# Designing a minibinder against hemerythrin

The target is hemerythrin from Betaproteobacteria: MPCKECAMEWILWDETMNTGHAGLDEDHRKLVALINRLADGLTNHKGAAFCRDAFGQLVEHVQQHFAMEERLMAEHGYLDAERHKAHHATLFEEVRVLSDAIEAIGAGASPSVSLLDFLEVWLKHHIDGLDRSLAAAIPGS

The starting binder is: NIRDEVDEFFDWFIEYAREEYGEEVAELVKRLADFIRKVIDDEDEEEIYYWLKSLEPAVKFLGELQNQ

The two are predicted to dock like this:
């Protein structure tokens, strides 16, 4: 298959990313898909408006995902819930600062490959630093 | 003390951002550093490393926005 015309995934899902909890793993796959949608917009030159929309949808999903995890932690009395929530707050602030910076520049501003580099580190940090432990502590693993 | 090394890194990185990209980027980097400081107080070196690892591409992105 021609590799230059194929959509290339910025983040390739691999089995080491699975936490073992089906609900968490499904949401994490959606985060990966949204990051890869942004990457597709950048590498195939779909324009600033498309790339801002792709990043905006990612930011919205992150907020929803963290809220779902916090409800799950509360439902199960997760002992590390306060630490996990504090990490969520900082992880979301990182993304919000970057999103707000794009919006402050205005219509010509676009995400870039440096944002993709950040998002990959950010996502792997979230999965490995927080959600693997959560998945191990709750039913559905 | 790893905390002292992290504080020195943040001070350097904020100043680097100010000189390379200007006051607006430096203020955003300071805001990110302040949030990170709140969560690393009781974390081990590996967790602290993860928090610092994402900062460089974030600052590069912010600088690109201000310069473009």
């Amino acid at each position: 298959m021609p590799c230059k015309e194929c959509a290339m995934e910025w983040i390739l899902w691999d089995e080491t990313m699975n936490t073992g909890h089906a609900g968490l793993d499904e949401d994490h796959r959606k985060l990966v898909a949204l990051i890869n949608r942004l990457a597709d917009g950048l590498t195939n030159h779909k324009g600033a408006a498309f790339c801002r929309d792709a990043f905006g949808q990612l930011v919205e999903h992150v907020q929803q995902h963290f809220a779902m995890e916090e409800r799950l932690m509360a439902e199960h009395g997760y002992l590390d819930a306060e630490r996990h929530k504090a990490h969520h707050a900082t992880l979301f602030e990182e993304v919000r600062v970057l999103s707000d910076a794009i919006e402050a520049i205005g219509a010509g501003a676009s995400p870039s490959v440096s944002l993709l580099d950040f998002l990959e580190v950010w996502l792997k940090h979230h999965i490995d630093g927080l959600d693997r432990s959560l998945a191990a502590a709750i039913p559905g693993s | 003390n790893i905390r002292d090394e992290v504080d020195e890194f943040f001070d350097w990185f904020i100043e680097y951002a100010r000189e390379e990209y200007g006051e607006e980027v430096a203020e955003l980097v300071k805001r990110l550093a302040d949030f990170i400081r709140k969560v690393i107080d009781d974390e081990d070196e590996e967790e602290i490393y993860y928090w610092l690892k994402s900062l460089e591409p974030a600052v590069k992105f912010l600088g690109e926005l201000q310069n473009q």

All structures and outcomes here are computed predictions, and none has been checked by experiment.

1. Q: If we make Tyr50Asp and Trp51Glu in the starting binder, do we lose predicted affinity? A: Yes, it falls sharply, so the start remains the working design. In binder helix 3, Tyr50 rests on target His125, while Trp51 spans target His87, Thr90, Leu91, Glu94 and His125. The variant cannot be placed reliably, but trading two aromatic rings for acids probably sacrifices much of that packing.

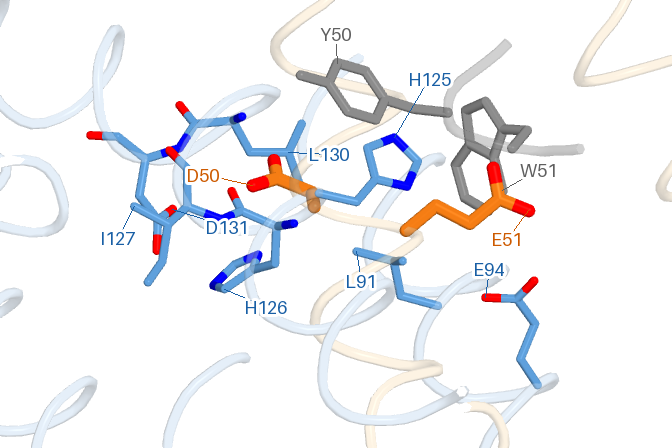
Tyr50Asp and Trp51Glu are overlaid on the earlier pose, with old side chains gray, new ones orange and target residues, including Leu91, Glu94 and His125, blue. The close-ups each come from a single predicted structure, whose polar contacts are dashed; some don't hold up in repeat predictions, and the text doesn't count them.

2. Q: Do Lys53Met and Glu64Leu compromise recognition of the target? A: Yes, predicted recognition suffers badly. In binder helix 3, Lys53 touches target Val121, and Glu64 hydrogen-bonds to target Ser112 and Ser114. Neither nonpolar replacement finds a lasting partner, and contacts along binder helix 2 rearrange. Either substitution could be responsible.

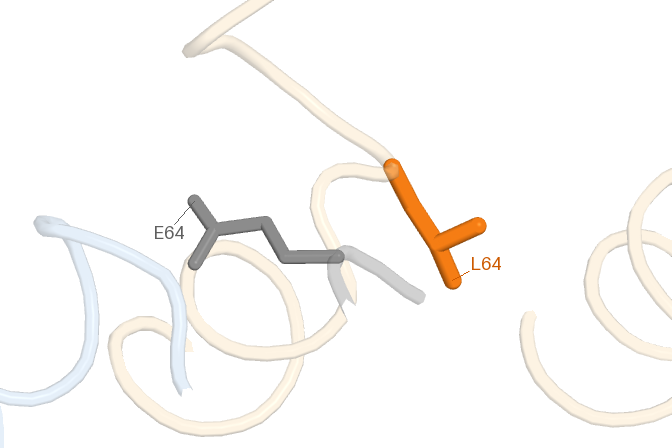
Glu64Leu is shown with the old binder laid onto the new pose and no target residue near enough to draw.

3. Q: Is the variant with Arg31Gly and Glu64Thr better, worse or a tie? A: Much worse, by prediction. Binder Arg31 only grazes target Glu93 and Val97, while binder Glu64 bonds to the two target serines. The variant has no dependable pose to inspect, though glycine may loosen helix 2 and threonine may be too short to replace glutamate.

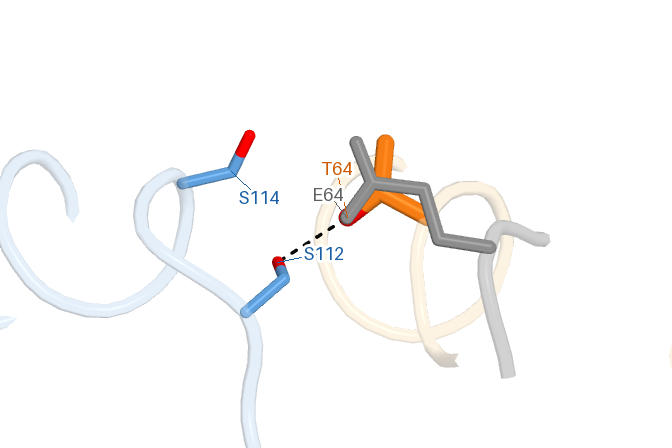
Glu64Thr is shown with target Ser112 and Ser114.

4. Q: Does Leu32Lys cost us predicted affinity? A: Yes, a great deal. Leu32, in binder helix 2, lies against target Glu94 and Val97. Lysine leaves Val97, touches target Thr90 and forms a salt bridge with Glu94, while binder Val39 loses target Ala86 and His87. The new charge pair apparently cannot repay the lost nonpolar packing.

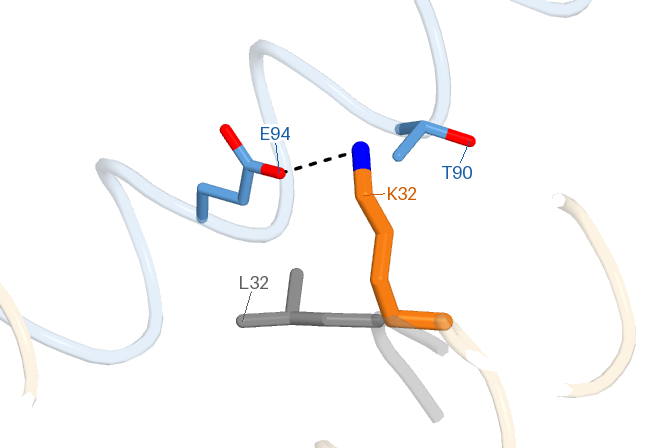
Leu32Lys appears beside target Thr90 and Glu94, with the old binder laid onto the new pose.

5. Q: Does Val39Ser impair recognition? A: No, predicted recognition is about the same, and the working design keeps valine. In binder helix 2, Val39 contacts target Ala86, His87 and Thr90. Serine instead hydrogen-bonds to Thr90, and binder Tyr50 gains a hydrogen bond to target Asp128, plausibly offsetting the lost packing.

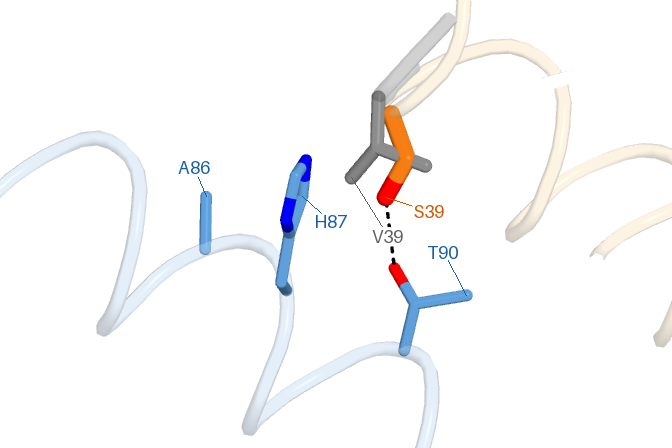
Val39Ser is shown with target Ala86, His87 and Thr90.

6. Q: Which tag fits Pro57Ile: better, worse or tie? A: Better, by prediction, and it joins the working design. Isoleucine keeps proline's contacts with target Asp117 and Phe118 and also reaches target Val121. Binder Glu24 and Gln66 now meet target Ile105, although some contacts with target Ser114 disappear. Fuller hydrophobic packing may explain the gain, as may removing a proline from helix 3.

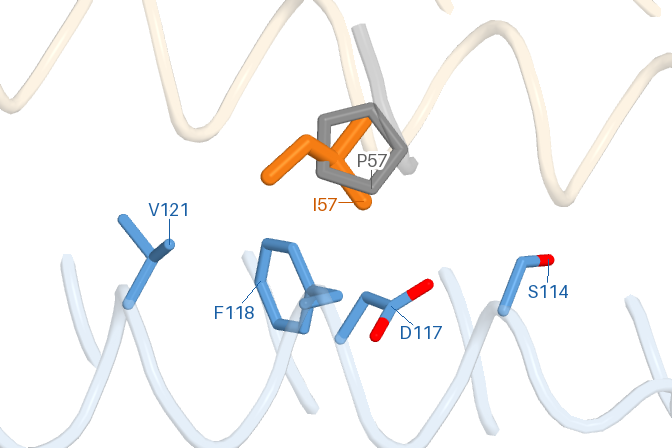
Pro57Ile is shown with target Ser114, Asp117, Phe118 and Val121.

7. Q: If we make Glu43Ala, do we lose predicted affinity? A: No, it holds roughly level, and the substitution is not adopted. The binder's loop residue Glu43 forms a salt bridge with target Arg83 and a hydrogen bond with target His87. Alanine does neither, but binder Glu47 takes over the bridge, which may compensate.

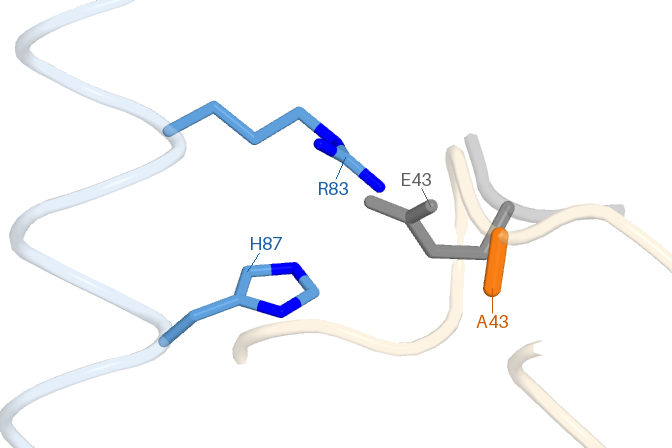
Glu43Ala is shown with target Arg83 and His87.

8. Q: Do Val39Ile and Glu43Met compromise recognition? A: Yes, severely in the prediction. Isoleucine retains valine's contacts with target Ala86, His87 and Thr90, while methionine loses glutamate's polar bonds and only brushes His87. Since alanine is tolerated at binder position 43, those bonds alone are an unlikely cause. Added bulk might matter, but the contacts do not settle it.

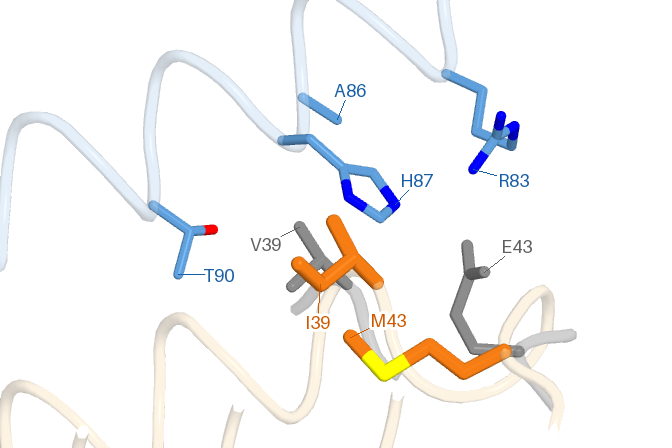
Val39Ile and Glu43Met are shown with target Arg83, Ala86, His87 and Thr90.

9. Q: Is Lys60Arg better, worse or a tie? A: A predicted tie, so lysine stays. In binder helix 3, Lys60 hardly reaches target Ser114, whereas arginine forms a salt bridge with target Asp117. The bridge brings no clear benefit, perhaps because water competes for both charges.

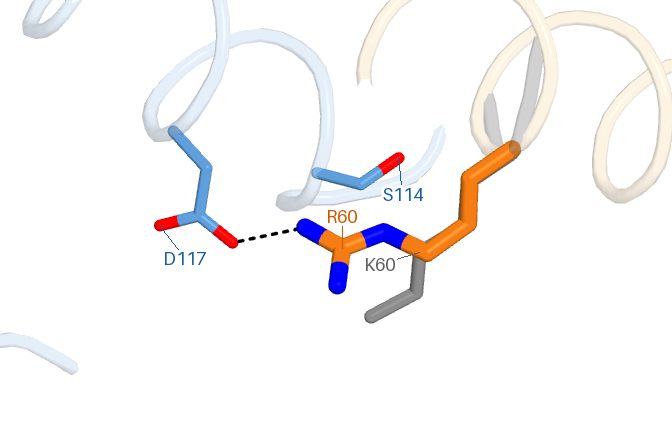
Lys60Arg is shown with target Ser114 and Asp117.

10. Q: With Val25Phe and Gln68Tyr, do we lose predicted affinity? A: Yes, it falls. Binder Val25 skims target Ile105, and phenylalanine finds no stable contact. At the binder's tail, tyrosine trades a hydrogen bond to the backbone of target Gly106 for packing against target Ile105, Gly108 and Ala109. Binder Glu47 and Trp51 also stop packing against target His125, which may contribute.

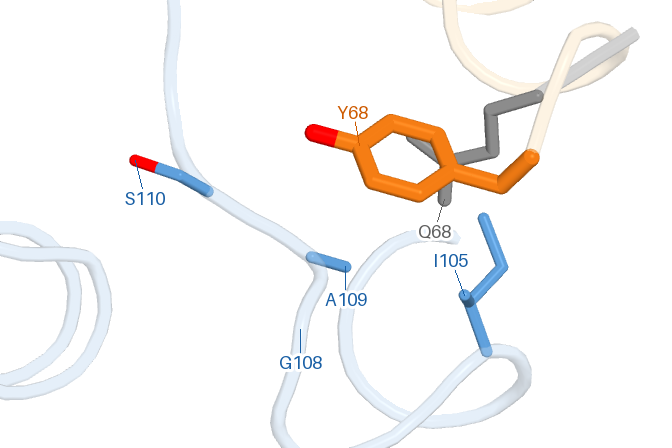
Gln68Tyr appears near target Ile105, Gly108, Ala109 and Ser110, with the old binder laid onto the new pose.

11. Q: Do Phe35Ala and Trp51Tyr compromise recognition? A: No, predicted recognition improves, and both enter the working design. In binder helix 2, alanine preserves the backbone hydrogen bond to target Thr90 and the packing with target Thr90 and Glu93, suggesting that the ring is dispensable. Tyrosine gives up target Leu91 but keeps tryptophan's other partners and adds a hydrogen bond to target His87. Neither substitution can be credited alone.

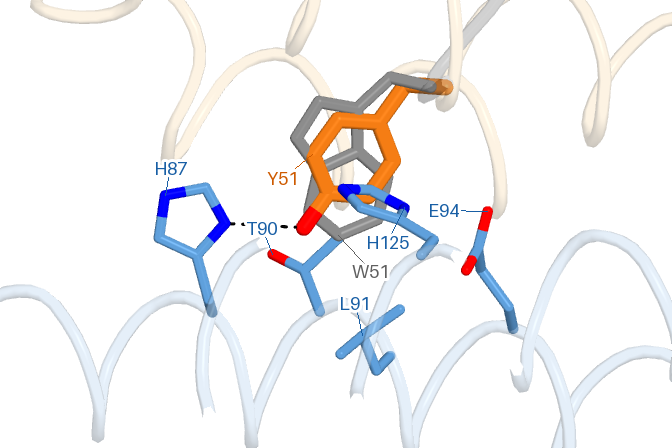
Trp51Tyr is shown with target His87, Thr90, Leu91, Glu94 and His125.

12. Q: How would you tag Ser54Met with Leu62Phe: better, worse or tie? A: Worse, by a wide predicted margin. In binder helix 3, methionine replaces serine's hydrogen bond to target Glu94 with broader packing that includes target Val121, Trp122 and His125. Phenylalanine keeps target Leu98 and adds target Ala101. Yet contacts with target Ile105 and Gly106 are lost elsewhere, so the larger side chains may disturb the overall fit.

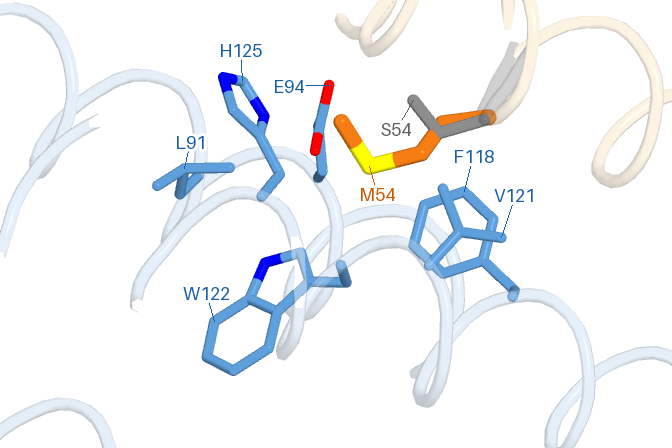
Ser54Met is shown among target residues including Glu94, Phe118, Val121, Trp122 and His125.

13. Q: If we make Leu32Ile, does predicted affinity drop? A: No, it is essentially kept, and leucine stays. Both isomers lie against target Glu94 and Val97. Set beside the lysine variant, this suggests that nonpolar character matters more here than exact branching.

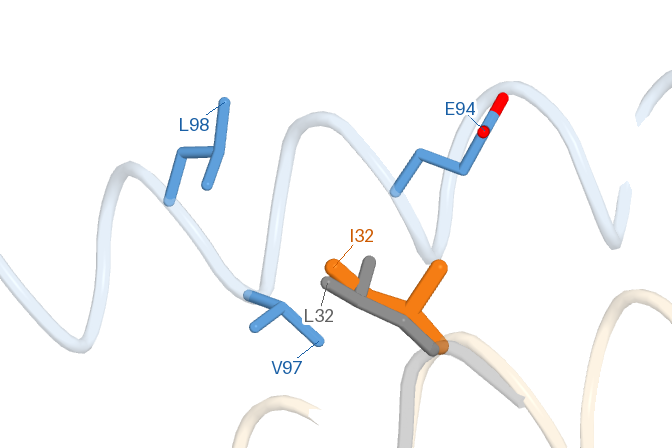
Leu32Ile is shown with target Glu94, Val97 and Leu98.

14. Q: Do Glu47Asp and Glu64Leu impair recognition? A: No, predicted recognition hardly changes, and neither is carried forward. Aspartate keeps the hydrogen bond to target His125. Leucine still touches target Ser112 but cannot bond to the serines, and binder Glu43 loses target Arg83 and His87. Glu64Leu is thus tolerable here, so variant 2's decline may reflect Lys53Met or the earlier background.

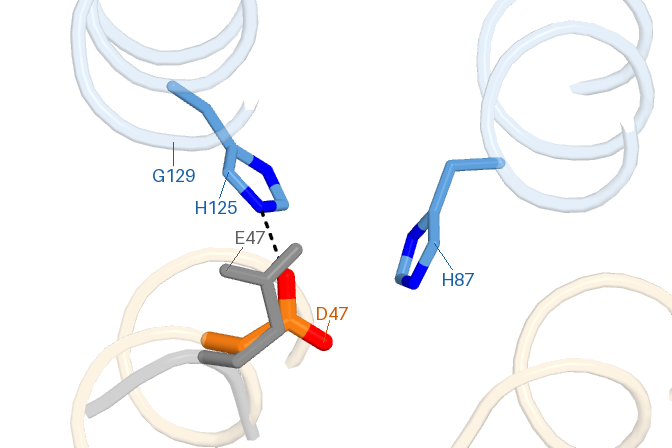
Glu47Asp is shown with target His87, His125 and Gly129.

15. Q: Is Tyr50Asp alone better, worse or a tie? A: A predicted tie, leaving the working design unchanged. Aspartate touches target His125 as tyrosine does, and binder Tyr51 gains target Leu91. This points to Trp51Glu as the likelier problem in variant 1, although the background differs.

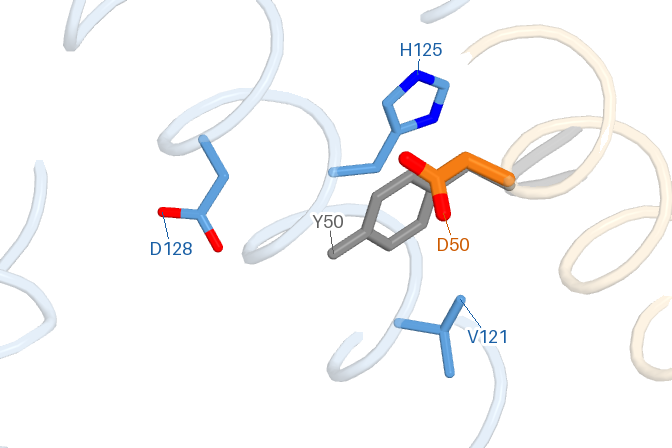
Tyr50Asp is shown with target Val121, His125 and Asp128.

16. Q: Does Asp44Thr cost us predicted affinity? A: No, it stays about level, and aspartate is retained. Neither side chain at this binder loop position engages the target consistently, which probably explains the indifference.

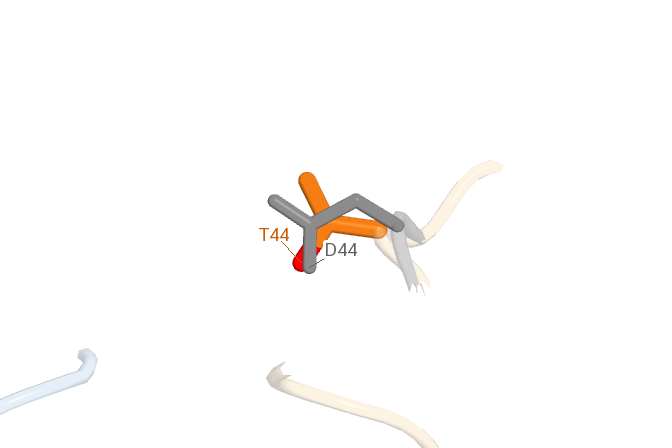
Asp44Thr is shown with no target residue close enough to draw.

17. Q: Do Glu24Ala and Tyr51Met compromise recognition? A: Yes, predicted recognition weakens. In binder helix 2, alanine loses glutamate's contact with target Ile105. Methionine keeps only target His125, surrendering the hydrogen bond to target His87 and the packing across target His87, Thr90 and Glu94. Losing the ring is a plausible cause, though the pair does not isolate it.

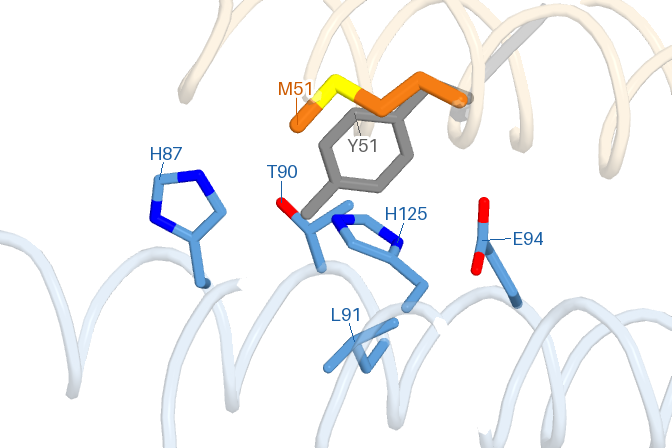
Tyr51Met is shown with target His87, Thr90, Leu91, Glu94 and His125.

18. Q: Which tag fits Arg31Leu with Glu64Asp: better, worse or tie? A: Far worse, by prediction. In the working design, binder Arg31 forms salt bridges with target Glu93 and Asp100, despite the nearby positive charge of target Arg96. Leucine merely rests against target Thr90 and Glu93, while the shorter aspartate bonds to target Ser114 but loses target Ser112. The binder shifts, and its Leu32 leaves target Val97, perhaps because the lost polar contacts help hold it in register.

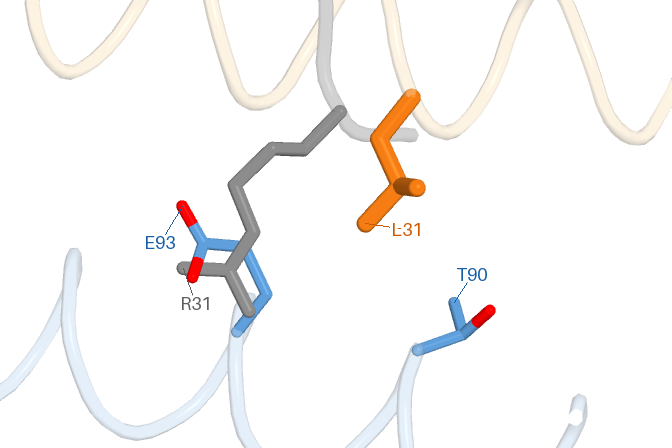
Arg31Leu appears beside target Thr90 and Glu93, with the old binder laid onto the new pose.

The best design overall carries Phe35Ala, Trp51Tyr and Pro57Ile. It is predicted to be far better than the start, and its interface is modelled with confidence.

Its sequence is: NIRDEVDEFFDWFIEYAREEYGEEVAELVKRLADAIRKVIDDEDEEEIYYYLKSLEIAVKFLGELQNQ

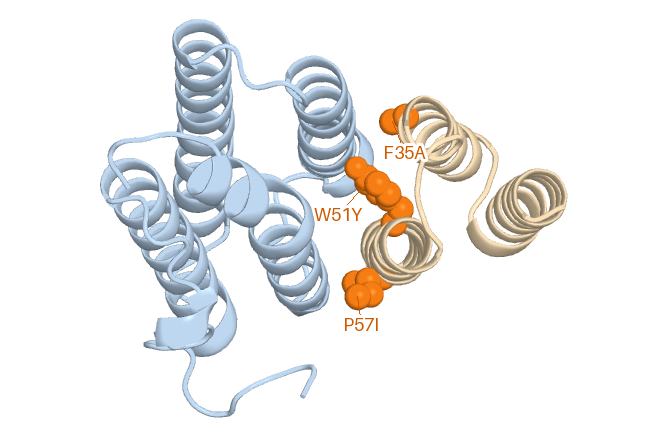
The whole final complex shows the target in pale blue, the binder in pale orange and side chains that differ from the start as orange spheres.

Against this target, the predictions favor a binder whose helices 2 and 3 present well-fitted nonpolar side chains. Binder Leu28 and Leu32 cover target Val97, with isoleucine also acceptable at 32. Binder Ile57 meets target Phe118 and Val121, and binder Phe61, Leu62 and Leu65 cover the patch around target Leu98 and Ile102. An aromatic ring is favored at binder position 51, against target His87 and His125, and the best combination pairs tyrosine there with alanine at 35.

Among polar contacts, the predictions support keeping binder Arg31 near target Glu93 and Asp100, and a small hydrogen-bonding residue at binder position 54 near target Glu94, though both lessons come from paired substitutions. Binder positions 39, 43, 44, 47, 50, 60 and 64 each tolerate at least one replacement. The changes to avoid are lysine at 32 and combinations that remove the ring at 51, remove Arg31, or add bulk at 54 and 62. Val39Ile with Glu43Met, Lys53Met with Glu64Leu, and Val25Phe with Gln68Tyr are also disfavored. An extra salt bridge or broader local packing does not by itself promise higher predicted affinity.